The target is a DUF5076 domain-containing protein from Hyphomicrobiales.

Target sequence: MSRYTITVTGRGRSDPEAIIGYDPPLQTYFLQAFPHEETDEPALWLGTYERDFDTIVALHAAAFAKGYDFAPIAEEVAAQLAADKAKHAGRPRHGGCLGEPLRKPHFE

Starting minibinder: MSELLRRIRNVGMPELARKLFEAGYVPQYELDLIAIYLDRIEEIMRELRTSKSEERRFLARADLRWNKRILENLINKIYRRAMAA

Predicted structure:
Amino acid sequence: MSRYTITVTGRGRSDPEAIIGYDPPLQTYFLQAFPHEETDEPALWLGTYERDFDTIVALHAAAFAKGYDFAPIAEEVAAQLAADKAKHAGRPRHGGCLGEPLRKPHFE
Amino acid sequence: MSELLRRIRNVGMPELARKLFEAGYVPQYELDLIAIYLDRIEEIMRELRTSKSEERRFLARADLRWNKRILENLINKIYRRAMAA
Repeated sequence: MSRYTITVTGRGRSDPEAIIGYDPPLQTYFLQAFPHEETDEPALWLGTYERDFDTIVALHAAAFAKGYDFAPIAEEVAAQLAADKAKHAGRPRHGGCLGEPLRKPHFE
Repeated sequence: MSELLRRIRNVGMPELARKLFEAGYVPQYELDLIAIYLDRIEEIMRELRTSKSEERRFLARADLRWNKRILENLINKIYRRAMAA
């Protein structure tokens, strides 16, 4: 998976070390922000189920619906996340091993 | 299956190992997903043991938190499906 640090704001607070990423086995963009001091569980945690968010726009809309926001993602970050998604496009829905390499490193 | 159960216990999630055992039969693609996230968790735990970089340790803790949550979601889904049968 790929991941980057962004700033998430909302509910009167700011997390400058929130994590946005893409997880190929789940085929989803994900976001985690505001880890609880005692339990470490993020108050904002999106993209923990298969195919939850196919686009960053969808991820942002879900964050917004929960009272949070983040600025448009830097072009370089968005491009890298999209590249990781594109590498896994067209994988079987239910017949393959999710997360197995599309090719073996030594025999490609 | 018994190897996956041991690995789940060894990374500190014995309740999830018990749920997976109680579920009985688990489709191979779900076992493969569990193994992927276990592989990641084990690697992250090794990195936390050896890394001296504060930035790297912060990212590794976030990664660990993420992958443990996904593993929990996968096993709970399997368990709920098995218990509903």

All structures and outcomes here come from computational predictions, not from measurements.

Round 1 makes W66Y in binder helix 4, which, per the model, probably enhances recognition of the target. Trp66 lies against the target's Met1, Asp23, Phe30 and Trp45. Tyrosine keeps the first three, trades Trp45 for Thr48 and adds a hydrogen bond to the Gly47 backbone, while binder Arg69 also reaches Thr48. A smaller ring with a polar tip seems to suit this partly polar site. This variant becomes the parent.

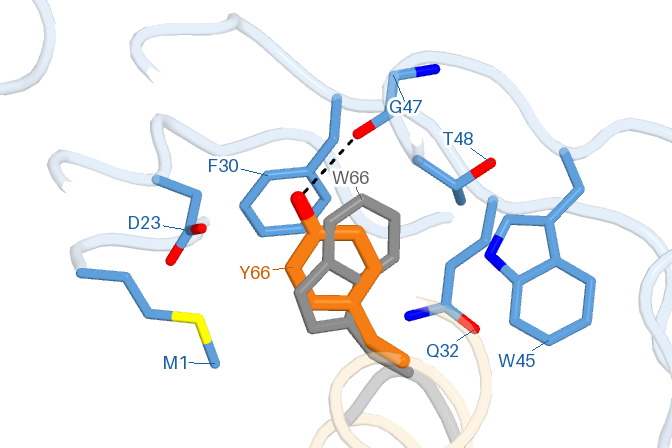
W66Y, with the old side chain gray, the new one orange and target residues, including Phe30, Gly47 and Thr48, blue. Throughout, dashed lines are the polar contacts of just the one model drawn; the text goes by what most predictions agree on, which may be fewer bonds.

Round 2 tries R40E in helix 3, which is predicted to impair binding severely. Arg40 forms a salt bridge with target Asp23 and rests against Pro25. With glutamate, the model cannot place the binder reliably, plausibly because two negative charges now face each other. The parent keeps Arg40.

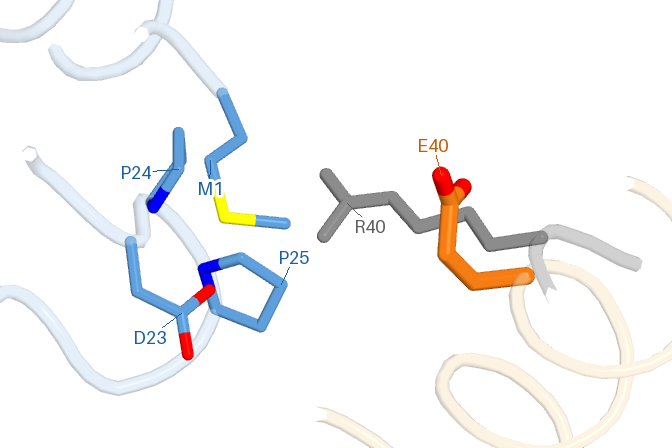
R40E beside target Asp23 and Pro25.

From what the model says, N73H in round 3 likely diminishes binding greatly. Asn73, in helix 4, hydrogen-bonds to both the backbone and side chain of target Thr48 and touches Tyr49. The variant has no dependable docked structure, suggesting that the bulkier histidine cannot reproduce the amide's paired bonds. Asn73 stays.

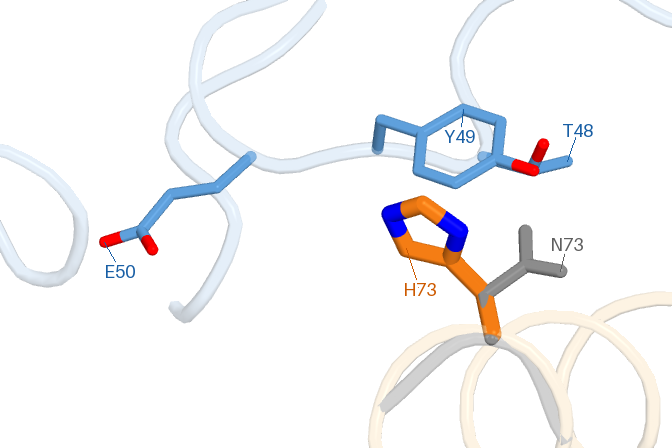
N73H laid onto the parent's pose, near target Thr48, Tyr49 and Glu50.

Round 4's mutation, Y37F, is classed by the prediction as strongly affinity-reducing. Tyr37, in helix 3, contacts target Asp23 and Pro25 and hydrogen-bonds to the aspartate. Phenylalanine lacks only the hydroxyl, yet the binder's placement becomes uncertain, which points to that bond as important. The mutation is dropped.

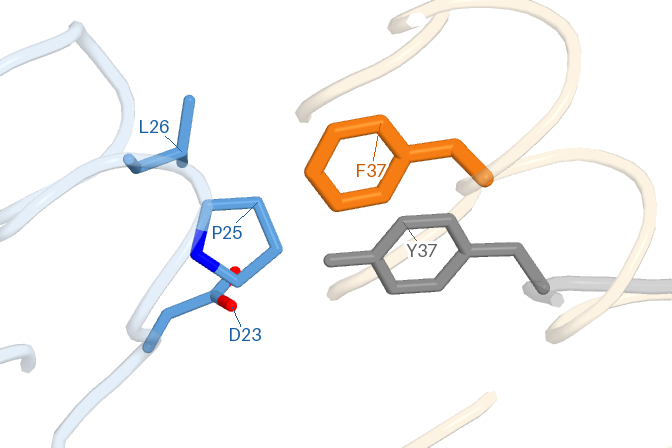
Y37F beside target Asp23, Pro25 and Leu26.

According to the prediction, R40L in round 5 makes the binder far worse at holding the target. Leucine could in principle cover target Pro25, but it cannot replace the salt bridge to Asp23, and no convincing complex emerges. Hydrophobic bulk appears insufficient here, and the parent is unchanged.

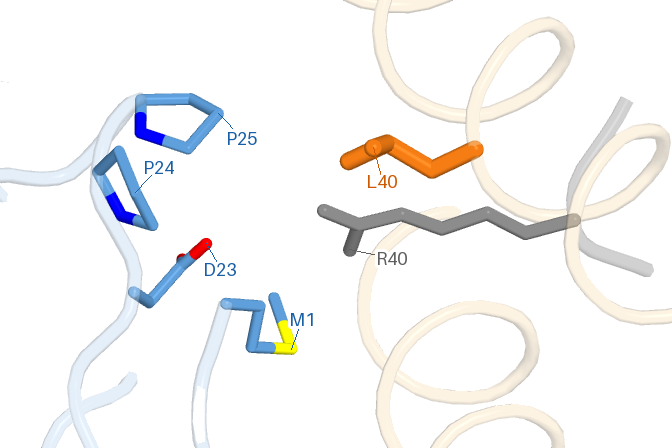
R40L beside target Asp23 and Pro25.

In round 6, R40A is expected to impair binding sharply. Alanine is too short to reproduce arginine's contacts with target Asp23 and Pro25, and the docking is again unresolved. Since acidic, hydrophobic and small replacements all fare badly, the lost salt bridge is the likeliest common cause. Arg40 remains.

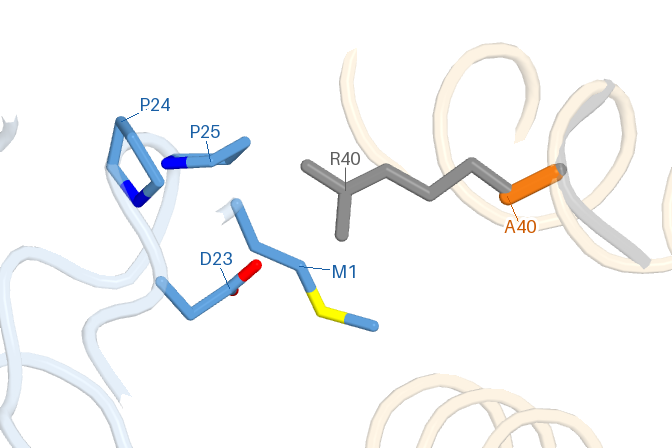
R40A laid onto the parent's pose, near target Asp23 and Pro25.

Round 7 introduces R69M in helix 4, and per the model it probably impairs recognition badly. In the parent, Arg69 lies along target Trp45 and Thr48 and pairs with Glu41. Methionine is similarly flexible but gives no trustworthy binding geometry, hinting that a positive charge matters here. It is not kept.

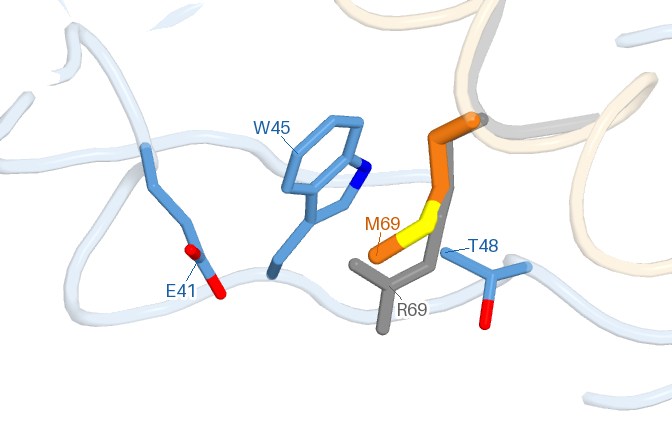
R69M among target Glu41, Trp45 and Thr48.

From what the model says, round 8's Y66I likely diminishes binding a great deal. Tyr66 spans target Met1, Asp23, Phe30 and Thr48 and bonds to the Gly47 backbone. Short, branched isoleucine offers neither a flat ring nor a hydroxyl, which may be why the model settles on no clear arrangement. Tyr66 stays.

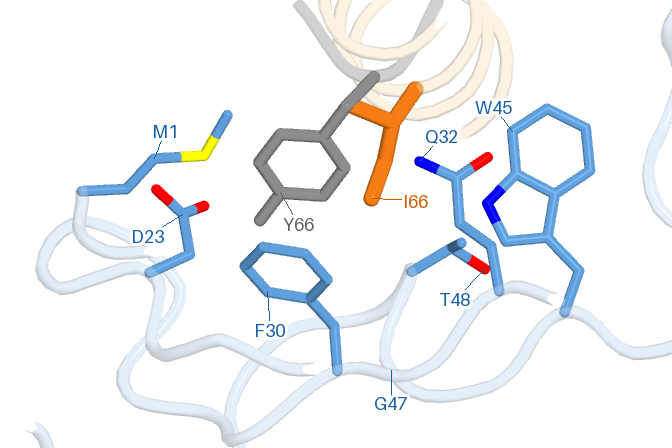
Y66I among target Met1, Asp23, Phe30, Gly47 and Thr48.

Round 9's mutation, R69K, is classed by the prediction as strongly affinity-enhancing. Lysine keeps arginine's contacts with target Trp45 and Thr48 but loses the salt bridge to Glu41, so the contacts do not explain the gain. Its slimmer tip may fit more easily while preserving the charge. The parent now carries W66Y and R69K.

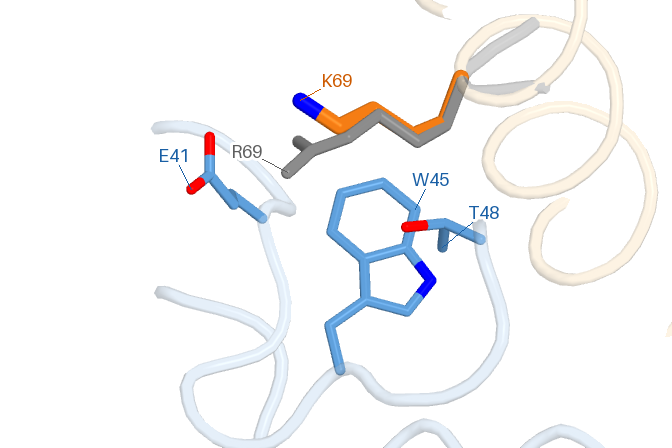
R69K among target Glu41, Trp45 and Thr48.

According to the prediction, I70V in round 10 makes the binder better at holding the target. Both side chains reach from helix 4 to target Leu26 and Thr48, but with valine present, binder Tyr66 gains a hydrogen bond to target Asp23. Removing one carbon may let the helix settle more snugly. I70V joins the parent.

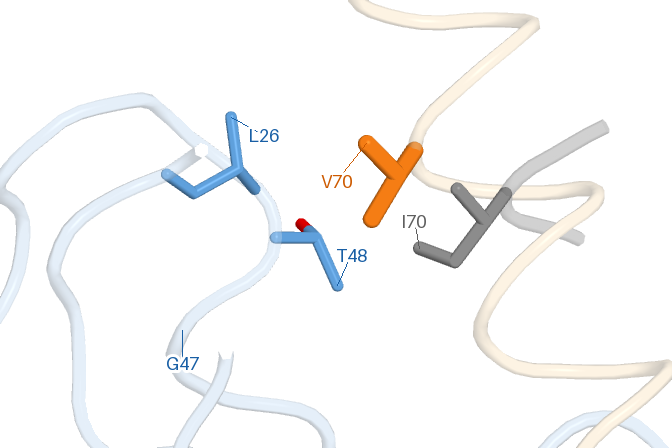
I70V beside target Leu26, Gly47 and Thr48.

In round 11, P27T is predicted to make little difference to binding. Pro27 sits in a binder loop without lasting target contact, and threonine only grazes target Gly99 and Glu100. Binder Tyr29 picks up a hydrogen bond to target Glu50, to no evident advantage. The parent keeps proline.

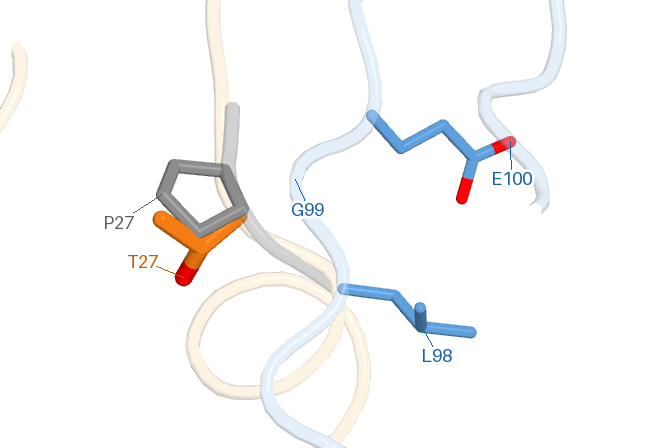
P27T near target Gly99 and Glu100, with the parent laid onto the new pose.

Round 12 tests Y37I, which, per the model, probably impairs recognition severely. Tyrosine's hydrogen bond to target Asp23 and its packing against Asp23 and Pro25 give way to a glancing touch on Leu26. A new contact between binder Arg65 and target Asp40 does not compensate. As with Y37F, the hydroxyl seems to be missed, and Tyr37 stays.

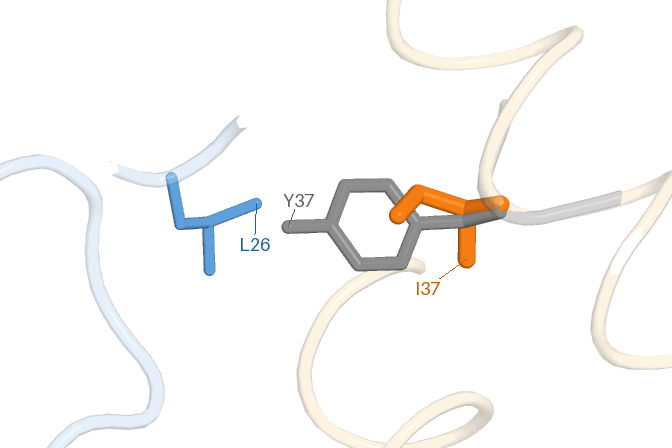
Y37I near target Leu26, with the parent laid onto the new pose.

From what the model says, A62L in round 13 likely diminishes binding. This helix 4 position keeps its backbone hydrogen bond to target Gln32, and leucine adds contact with Pro35. However, binder Arg65 loses its hydrogen bonds to target Gln32 and the Asp40 backbone, along with its Asp40 salt bridge. It pairs with target Glu41 instead, while binder Arg61 meets Asp40. The added bulk apparently disturbs a more valuable polar network, and Ala62 is retained.

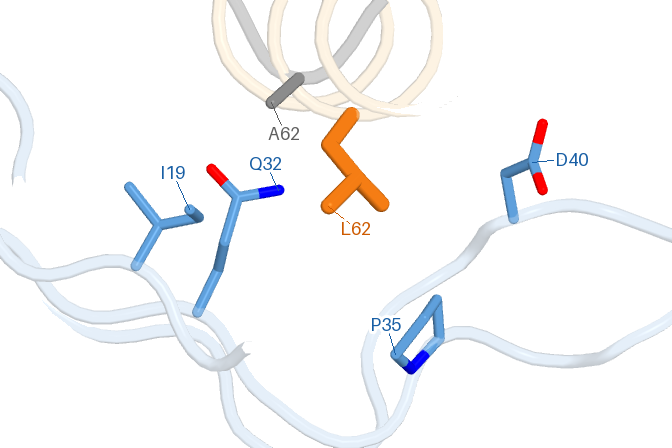
A62L among target Ile19, Gln32, Pro35 and Asp40.

Round 14's mutation, R61H, is classed by the prediction as roughly affinity-neutral. Arg61, in helix 4, merely brushes target Asp40, and histidine makes no persistent contact. There seems to be little to lose at this peripheral position, and the parent stands.

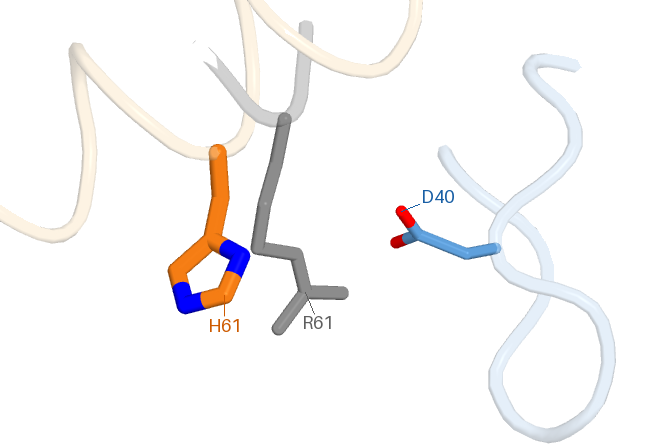
R61H near target Asp40.

According to the prediction, V70F in round 15 makes the binder much worse at holding the target. Valine fits against target Leu26 and Thr48, whereas phenylalanine leaves the binding mode undefined. The order of valine, then isoleucine, then phenylalanine suggests a tight space. Val70 remains.

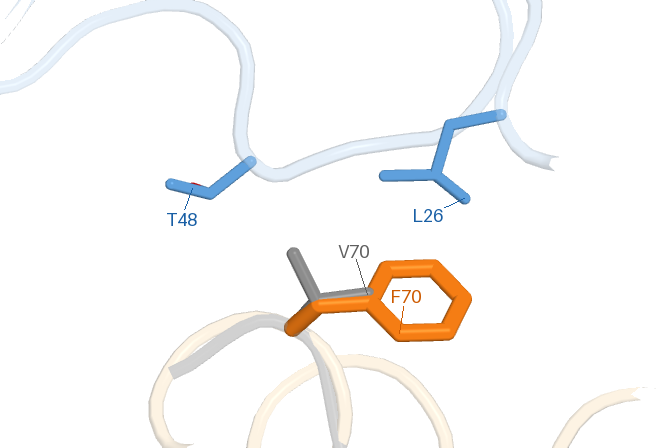
V70F laid onto the parent's pose, near target Leu26 and Thr48.

In round 16, Y29N is expected to make no real difference to binding. Neither side chain at this helix 3 position engages the target consistently. The binder shifts and its Arg40 loses contact with target Met1, apparently at little cost. The mutation is not carried forward.

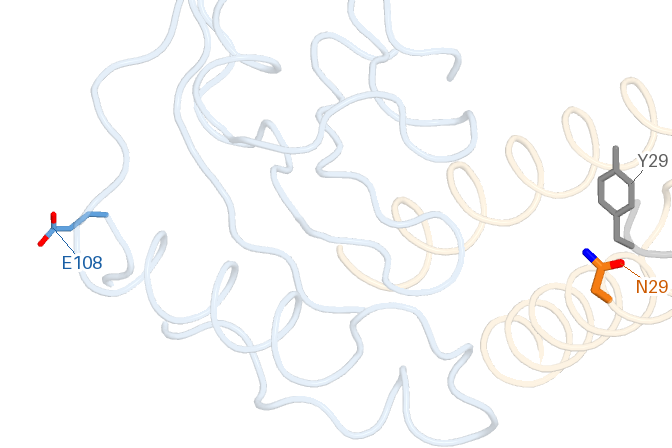
Y29N shown with target Glu108.

Round 17 makes K69L, and per the model it probably impairs recognition greatly. Leucine still touches target Trp45 and Thr48, but the binder moves: its Leu33 leaves target Pro25 for Leu98, and its Tyr29 meets target Cys97 and Leu98. Together with R69M, this suggests that packing without a positive charge is not enough here. Lys69 stays.

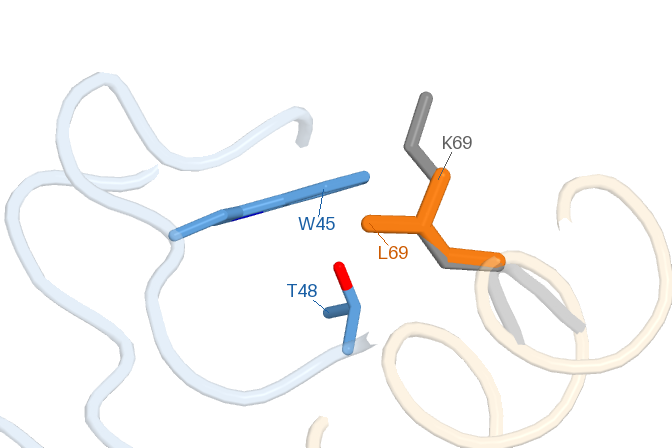
K69L near target Trp45 and Thr48, with the parent laid onto the new pose.

From what the model says, Y66K in round 18 likely diminishes binding sharply. Lysine retains contact with target Met1 and Phe30 and forms a salt bridge to Asp23, but gives up Thr48 and the Gly47 bond. The binder shifts, and its Arg40, Phe58 and Ala62 lose contacts with target Met1, Glu17 and Gln32, respectively. A charge pair seems a poor substitute for the ring, and Tyr66 is kept.

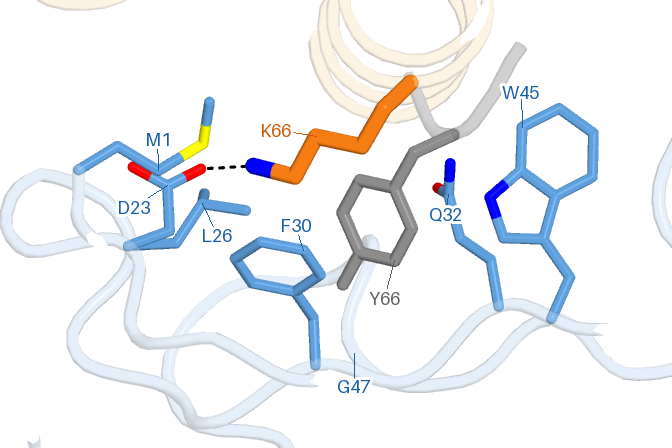
Y66K among target Met1, Asp23, Phe30 and Gly47.

The best design overall combines W66Y, R69K and I70V. Its interface is modelled with confidence, and it is predicted to bind far better than the start.

Final sequence: MSELLRRIRNVGMPELARKLFEAGYVPQYELDLIAIYLDRIEEIMRELRTSKSEERRFLARADLRYNKKVLENLINKIYRRAMAA

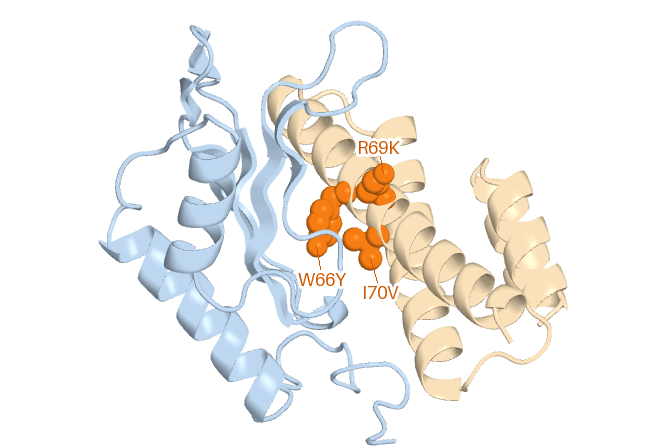
The final complex, with the target pale blue, the binder pale orange and the side chains from W66Y, R69K and I70V as orange spheres.

The predictions favor a binder that surrounds target Asp23 with Arg40 for a salt bridge and Tyr37 and Tyr66 for hydrogen bonds, the two rings also covering target Pro25 and Phe30. Along helix 4, they prefer a small Ala62 that leaves Arg65 bonded to target Gln32 and Asp40, a positive Lys69 across target Trp45, a compact Val70 against target Leu26, and the Asn73 amide on target Thr48. Binder Asp63 and Lys77 add modelled salt bridges to target Arg3 and Glu50, though neither is tested by mutation.

They disfavor removing the charge at binder positions 40 or 69, the hydroxyl at 37 or the ring at 66, and adding bulk at 62, 70 or 73. The substitutions tried at 27, 29 and 61, which scarcely meet the target, are predicted to matter little.